# Mutating a nanobody against a DUF424 family protein

A histidine, polar and aromatic among the isoleucines of the surrounding β-strands, marked the binding site on the target, a DUF424 family protein from Candidatus Diapherotrites. All structures and binding effects described here were computed, not measured.

Target sequence: MLYCKMHNLQNTFILACCDKELIGKTLKDDQREVFIDENFYKGKLIDEPKLAGLLKEAESINLFGKKSVGVAIEKGFISATDIITIDGIEHAIIMKV

Starting nanobody: QVQLVESGGGSVQPGGSLRLSCVVSGYYSSLQTMGWFRQVPGKGLEWVSGILRLNNLRYYADSVKGRFTISQDNAKNTVYLQMNSLKPEDTAMYYCAAARRNHHDFTNMDYWGKGTQVTVSS

A model of the two together, with the target as the first chain:
């Protein structure tokens, strides 16, 4: 299960999605840090097939976690080279044109 | 339309601290990546730190990790670089930069400030 929230910022649709268990965690390694903020990521609770559909609609996509990033890889939106790992957790950003 | 104005540079002794500010005019949520770069005369441009504004993911070069902190205040359209434990090798012109797109690297910045000088010497 995944949390997924659609943002509309000045006519740009931004999809923020993370694996359910990541909400409220701080991820930090030697080079990077992030707090998985519920205000940005915690929208509706969805499954992986639903995320696959939403990935087609958004102009900017922000994914945290193995399940969330895995959907984008499986559906051909990104490759493994587009992924960074922070504190053992996968993160990807997809920007369509 | 978009302008970046740096401030907060100056002279400080080794071990000291400075806070740089980058104020953005014409800034919208469409500026998704902000970063700090520096240049020593006669050397190339070096990336220092960056932030993805929407999810607040912060990045640091190895040379500054643990000493520098990037942050943002969206109410003031401002990005900061807190520089602690400064060393003579941190002496450089510091530039703020911004991009409309999110990237995990900082190689294609769209807008640049004019820079603010930081000098670390006894």
């Amino acid at each position: 299960m995944l949390y997924c929230k659609m943002h509309n910022l000045q006519n740009t649709f931004i999809l923020a999605c993370c694996d359910k268990e990541l909400i409220g965690k701080t991820l930090k390694d030697d080079q990077r840090e992030v707090f998985i903020d519920e205000n940005f990521y915690k929208g509706k609770l969805i499954d992986e097939p639903k995320l696959a559909g939403l990935l087609k609609e958004a102009e900017s996509i922000n994914l945290f976690g193995k399940k969330s990033v895995g959907v984008a890889i499986e559906k051909g939106f990104i490759s493994a080279t587009d992924i960074i790992t922070i504190d053992g957790i996968e993160h990807a950003i997809i920007m369509k044109v | 339309q978009v302008q970046l104005v740096e401030s907060g540079g100056g002279s400080v002794q080794p071990g000291g601290s400075l806070r740089l500010s980058c104020v953005v005019s014409g800034y919208y949520s469409s500026l998704q990546t902000m970063g700090w770069f520096r240049q020593v005369p006669g050397k190339g441009l070096e990336w220092v730190s960056g932030i993805l504004r929407l999810n607040n993911l912060r990045y640091y070069a190895d040379s500054v990790k643990g000493r520098f902190t990037i942050s943002q205040d969206n109410a003031k359209n401002t990005v900061y670089l807190q520089m602690n434990s400064l060393k003579p090798e941190d002496t450089a012109m510091y530039y703020c930069a911004a991009a409309r797109r999110n990237h995990h690297d900082f190689t294609n910045m769209d807008y640049w400030g004019k820079g603010t000088q930081v000098t670390v010497s006894s």

Residues are numbered sequentially along each chain, not by an antibody scheme. In the starting model, Asn55 of the binder's CDR2 hydrogen-bonded to that histidine, target His91, while binder Leu54 and Leu57 rested on hydrophobic side chains. Binder Arg58 and Tyr60 paired backbone to backbone with target Glu33 and Gln31, and CDR3 covered target Ile84, Ile93 and Met95. Each design was made from, and compared with, the best one so far, called the reference.

1. L57F replaced a CDR2 leucine that lay against target Val34 and Ile86. Predicted affinity for the target after this mutation was greatly reduced, and the reference was kept. The nanobody could not be placed reliably, so no new contacts could be read. The space between these strand residues may have been too tight for a rigid ring.

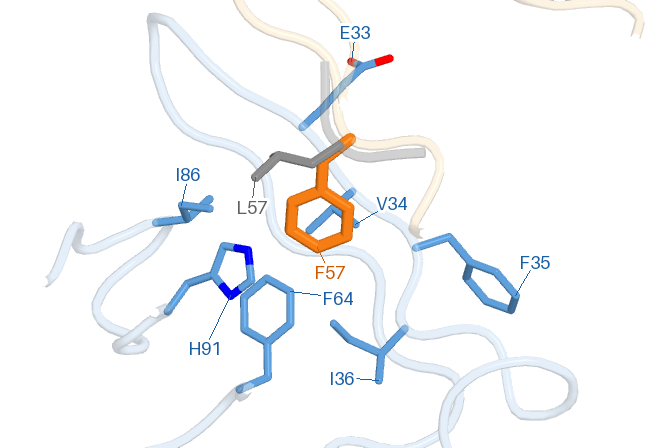
L57F laid onto the reference pose near target Val34 and Ile86, with the old side chain gray, the new one orange and target residues blue. Dashes in these pictures mark polar contacts in a single prediction; some don't hold up in repeat predictions, and the text doesn't count them.

2. Y59W enlarged a CDR2 tyrosine that leaned on target Arg32, and N102I replaced a CDR3 asparagine touching target Ile93. According to the structural model, the pair decreased binding, and it was dropped. Both new residues kept the old partners, but binder Arg101 lost contact with target Met95. The added hydrophobic surface apparently found nothing more to cover, though neither mutation could be blamed alone.

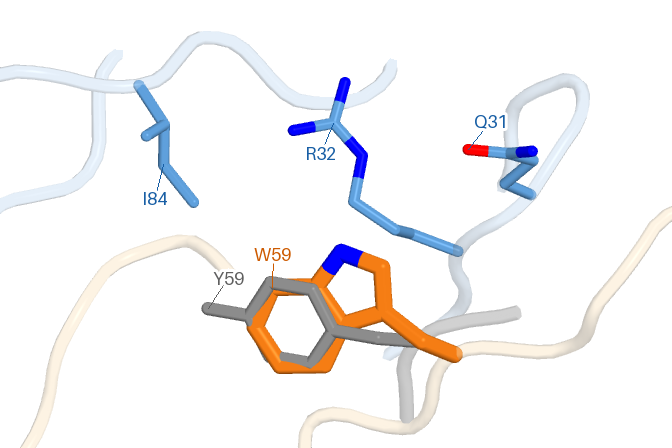
Y59W with target Gln31, Arg32 and Ile84.

3. N55G removed a side chain that touched target Phe40 and Tyr41 and hydrogen-bonded to target Tyr41 and His91, while H104F replaced a CDR3 histidine on target Ile84 and Ile93. Basically, these mutations pushed predicted binding far downward, and the reference stood. No dependable pose emerged. Lost hydrogen bonds, a loop loosened by glycine or a poorly fitting phenylalanine could each have contributed.

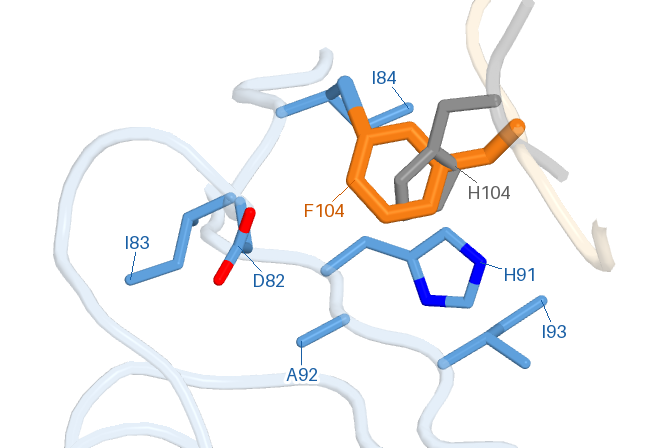
H104F with target Asp82, Ile84, His91 and Ile93.

4. S29F replaced a CDR1 serine that only grazed target Gln10. Computed affinity after the mutation was improved, and this design became the reference. Binder Phe29 spread across target Leu9, Gln10, Thr12 and Ile14, although binder Arg101 left target Met95. The ring probably helped by burying nonpolar surface beyond the reach of serine.

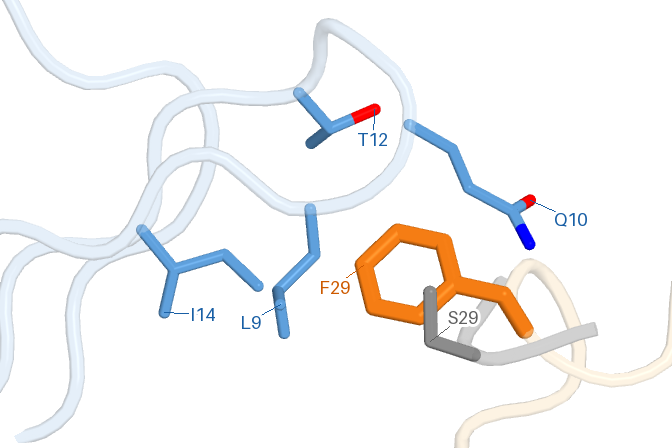
S29F with target Leu9, Gln10, Thr12 and Ile14.

5. Y59N shortened the residue on target Arg32, and H104L replaced the histidine then touching target Ile84 and His91. The model indicated that together they decreased binding, so neither was kept. Binder Asn59 stayed on target Arg32 and hydrogen-bonded to it, and binder Leu57 reached it too. However, binder Leu104 held only target Ile84, and binder Asn55 lost contact with target Asn62. The new hydrogen bond seemingly did not make up for the loss of one or both rings.

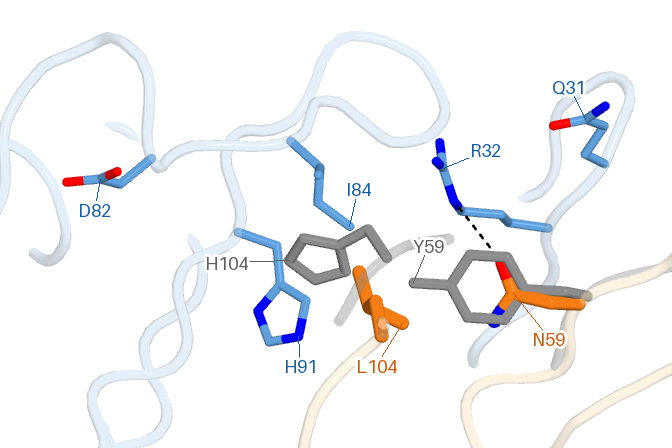
H104L and Y59N with target Arg32, Ile84 and His91.

6. L52E put an acid in place of a CDR2 leucine that scarcely reached target Ile93, and N102Q lengthened the amide resting on that same isoleucine. In essence, the pair pushed predicted binding upward, giving a new reference. Binder Glu52 hydrogen-bonded to target His91 and lay against target Ile93. Binder Gln102 hydrogen-bonded to target Ser60 and Asn62 while touching target Ile93 and Met95. Among other shifts, binder Asn55 gave up its bond to target His91, binder Leu54 took over target Leu9 from binder Phe29, and binder Tyr59 reached target Ile84. Both new side chains offered a nonpolar stem and a polar tip, which plausibly suited this mixed surface, but the credit could not be divided.

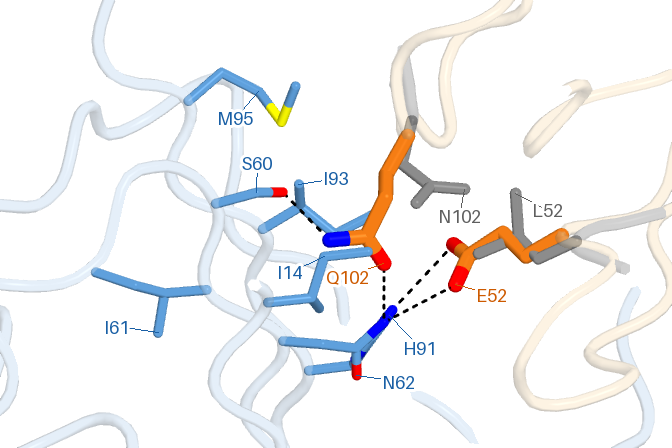
N102Q and L52E with target Ser60, Asn62, His91 and Ile93, the old binder laid onto the new pose.

7. N56Y enlarged a CDR2 asparagine at the fringe of target Glu33 and Val34, and Y59I replaced the tyrosine on target Arg32 and Ile84. Expected affinity after these mutations was sharply reduced, and both were discarded. Binder Tyr56 remained peripheral, while binder Ile59 touched target Gln31 and Arg32 but not Ile84. Binder Leu57 lost target His91, and binder Gln102 lost target Met95. A short, branched residue perhaps could not span the surface as the ring had, although N56Y may have shared the cost.

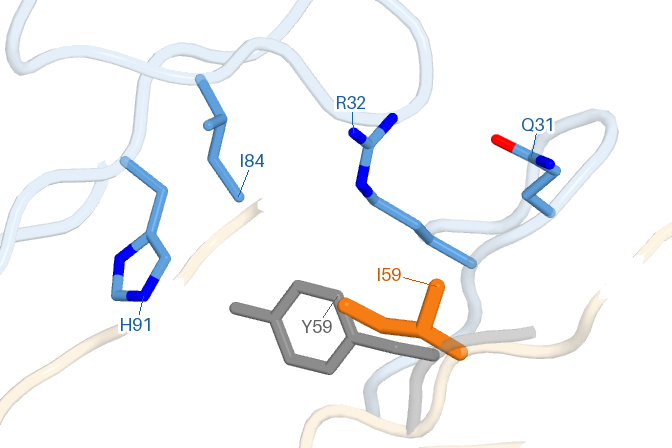
Y59I with target Gln31, Arg32, Ile84 and His91.

8. A99L and H103S altered CDR3, where the alanine had no lasting target contact and the histidine merely brushed target Ile93. According to the model, the pair increased binding, and it was carried forward into the reference. Neither new residue engaged the target any further, but binder Glu52 now packed against target His91. The direct contacts did not explain the gain; an effect on loop shape was one possibility.

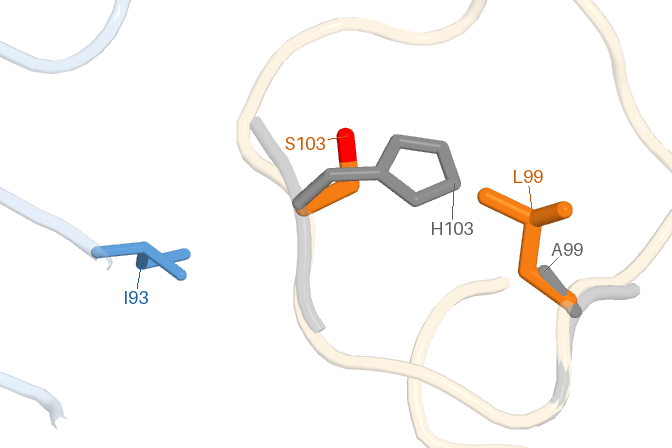
H103S and A99L with target Ile93.

9. L54M replaced the leucine on target Leu9, Ile14 and Phe40, and Q102I removed the amide bonded to target Ser60 and Asn62. Together they drove predicted binding steeply downward, leaving the reference in place. Binder Met54 missed target Leu9, and binder Ile102 kept only target Ile93. Hydrogen bonds from binder Glu52 to target Asn62 and from binder Asn55 to target Tyr41 also vanished. The thinner polar network was a likely cause, though poorer packing by methionine could not be excluded.

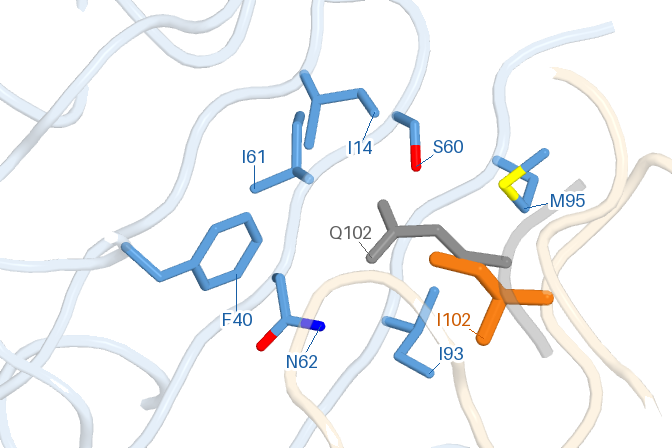
Q102I with target Ser60, Asn62, Ile93 and Met95.

10. Y27R changed a CDR1 tyrosine with no persistent target contact, and N56D changed the asparagine skirting target Glu33 and Val34. Modelled affinity afterward was essentially unchanged, and the reference was retained. Binder Arg27 found no steady partner and Asp56 stayed marginal, so both charges presumably remained in water.

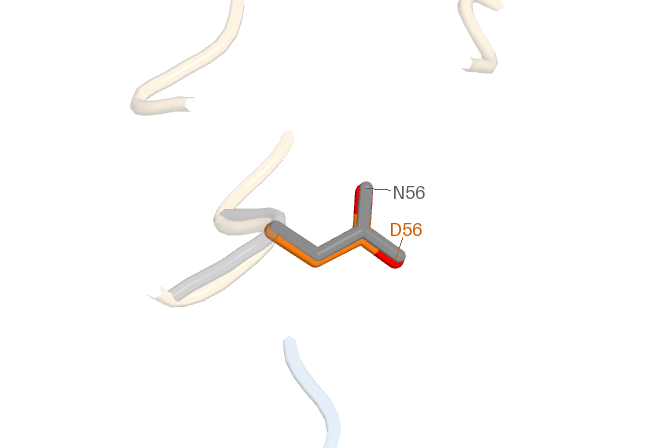
N56D, with no target residue close enough to be drawn.

11. N55Y replaced the asparagine that nestled against target Phe40 and Tyr41 and hydrogen-bonded to the latter. In the structural model, this mutation greatly decreased binding, and it was rejected. The binder's placement became uncertain. Since the mutation stood alone, it suggested that the spot beside these helical residues suited a compact amide and lacked room for a large ring.

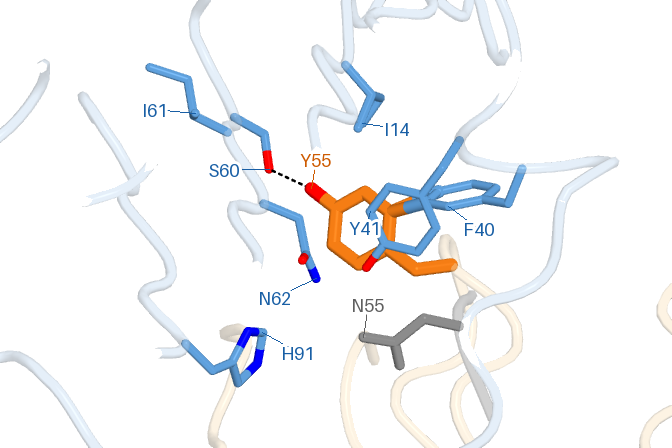
N55Y with target Phe40, Tyr41, Asn62 and His91.

12. Y27I replaced the unengaged CDR1 tyrosine, and Q102R replaced the glutamine that bonded to target Ser60 and Asn62 and touched target Ile93. Basically, the pair sent predicted binding far downward, and it was not adopted. Binder Arg102 formed a salt bridge with target Asp82 and a hydrogen bond to the backbone of target Ile93, but abandoned both of glutamine's polar partners. Binder Glu52 and Asn55 lost their bonds to target Asn62 and Tyr41, respectively. The new interactions appeared to be worth less than those they displaced.

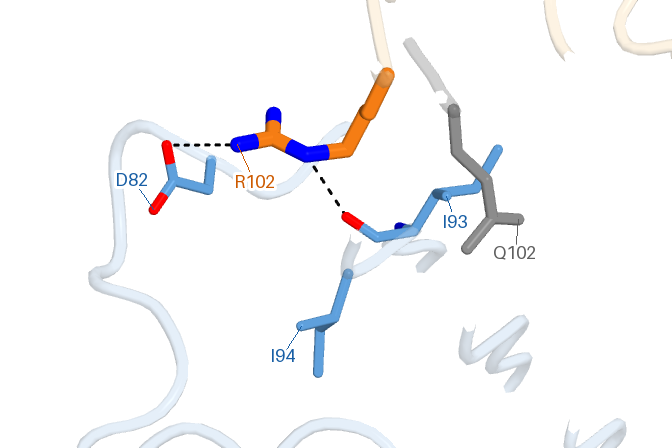
Q102R with target Asp82, Ile93 and Ile94, the old binder laid onto the new pose.

13. Y27I alone changed the tyrosine that made no stable contact with the target. Predicted affinity after this mutation was about the same, and the reference stayed. Binder Ile27 was equally unengaged, which pointed to Q102R as the source of the loss in design 12.

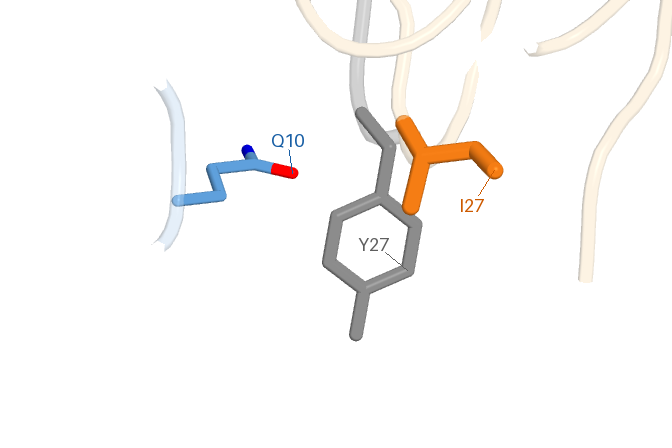
Y27I with target Gln10.

14. Y59F removed the hydroxyl from the ring on target Arg32 and Ile84, and R101I replaced a CDR3 arginine lying on target Met95. According to the model, the pair left binding practically unaffected, and the reference was kept. Both new residues preserved those contacts. The ring, more than its hydroxyl, therefore seemed to matter at binder position 59.

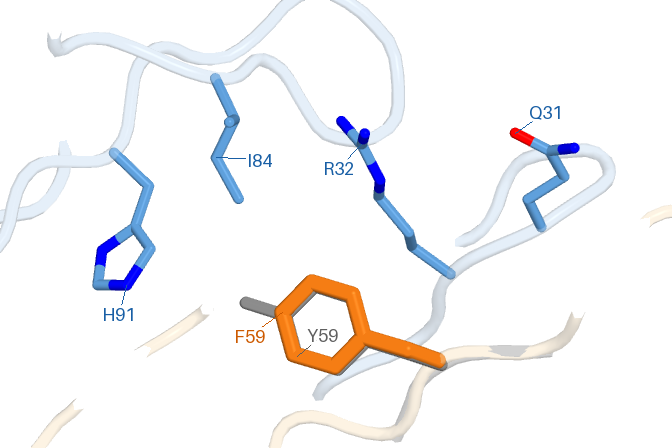
Y59F with target Gln31, Arg32, Ile84 and His91.

15. R101Q exchanged the arginine on target Met95 for a neutral amide. This moved predicted binding almost nowhere, and it was not carried forward. Binder Gln101 still touched the methionine, as arginine and isoleucine had, suggesting that the contact needed some aliphatic surface but no charge.

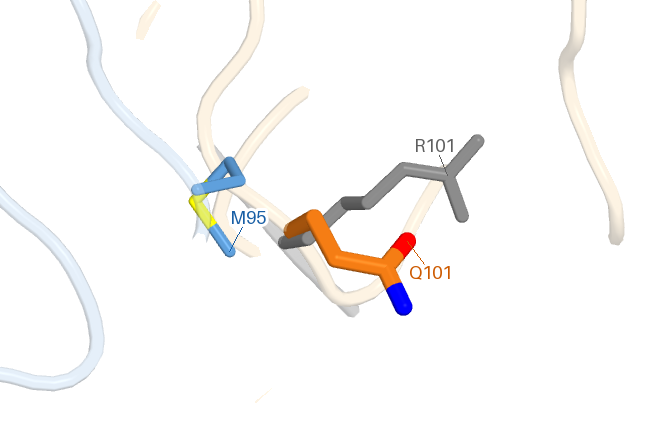
R101Q with target Met95.

16. L54K replaced the leucine on target Leu9, Ile14 and Phe40, and Y59W enlarged the ring on target Arg32 and Ile84. Computed affinity after these mutations was severely reduced, and the reference stood. No trustworthy arrangement of the complex was found. Burying a charged lysine in a hydrophobic patch was a plausible penalty, but the tryptophan, also present in the weaker design 2, may have added to it.

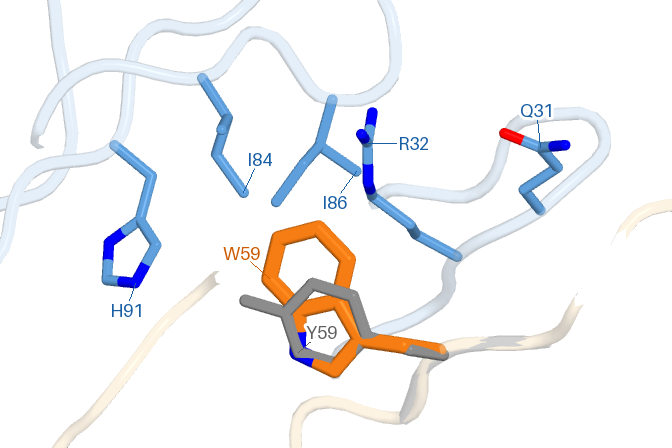
Y59W laid onto the reference pose, with target Arg32, Ile84 and Ile86.

17. L54I swapped the leucine on target Leu9, Ile14 and Phe40 for its isomer, and N56I replaced the asparagine bordering target Glu33 and Val34. The model predicted that the pair strongly decreased binding, so neither was kept. Binder Ile54 lost target Ile14, while binder Ile56 remained peripheral. Some contacts formed elsewhere, but binder Glu52 no longer packed against target His91 and Ile93, and binder His104 lost a hydrogen bond to the backbone of target Asp82. Branching next to the backbone, at either position, may have changed how CDR2 sat.

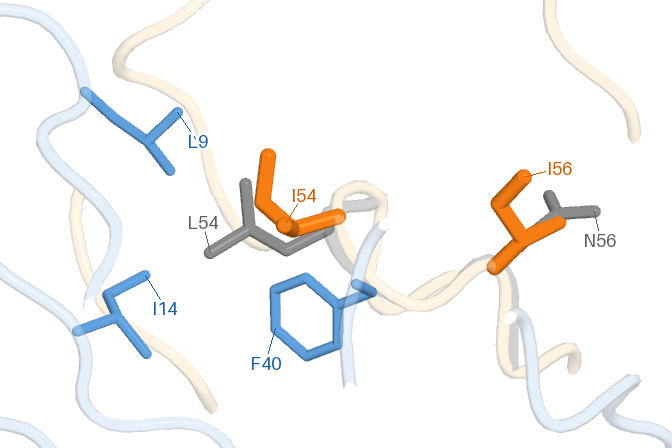
L54I and N56I with target Leu9, Ile14 and Phe40.

The best overall was design 8, which carried S29F, L52E, A99L, N102Q and H103S. It was predicted to bind far better than the starting nanobody, and its interface was modelled with confidence.

Final sequence: QVQLVESGGGSVQPGGSLRLSCVVSGYYFSLQTMGWFRQVPGKGLEWVSGIERLNNLRYYADSVKGRFTISQDNAKNTVYLQMNSLKPEDTAMYYCAALRRQSHDFTNMDYWGKGTQVTVSS

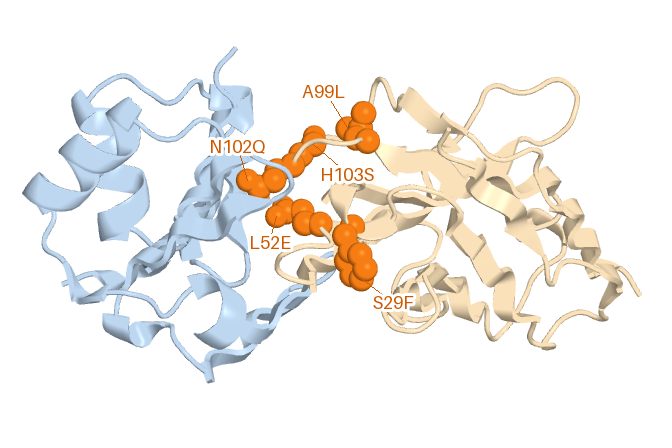
The whole final complex, with the target pale blue, the binder pale orange and the side chains that differ from the start as orange spheres.

The predictions favored a binder whose CDR2 carried much of the interface, with Leu54 on target Leu9, Ile14 and Phe40, a compact Asn55 bonded to target Tyr41, and Leu57 among target Val34, Phe64, Ile86 and His91. Tyrosine or phenylalanine at binder position 59 spanned target Arg32 and Ile84. Alongside, binder Arg58, Tyr60, Asp62 and Lys65 held target Asp30, Gln31 and Glu33 through hydrogen bonds and salt bridges, although no mutation tested them.

Opposite target Ser60, Asn62 and His91, the predictions favored long side chains with polar tips, supplied jointly by binder Glu52 and Gln102, with binder His104 covering target Ile84 and Ile93 nearby. Phenylalanine at binder position 29 helped when introduced, though it was not among the main final contacts, and binder Leu99 with Ser103 helped for unclear reasons. Binder positions 27 and 101 tolerated variety. The clearest things to avoid were aromatic bulk at binder positions 55 and 57 and arginine at 102. Predicted binding also fell in every design that replaced binder Leu54 or His104, or put glycine at 55, a bulky residue at 56, isoleucine at 102, or tryptophan, asparagine or isoleucine at 59, but those mutations were only tried in pairs.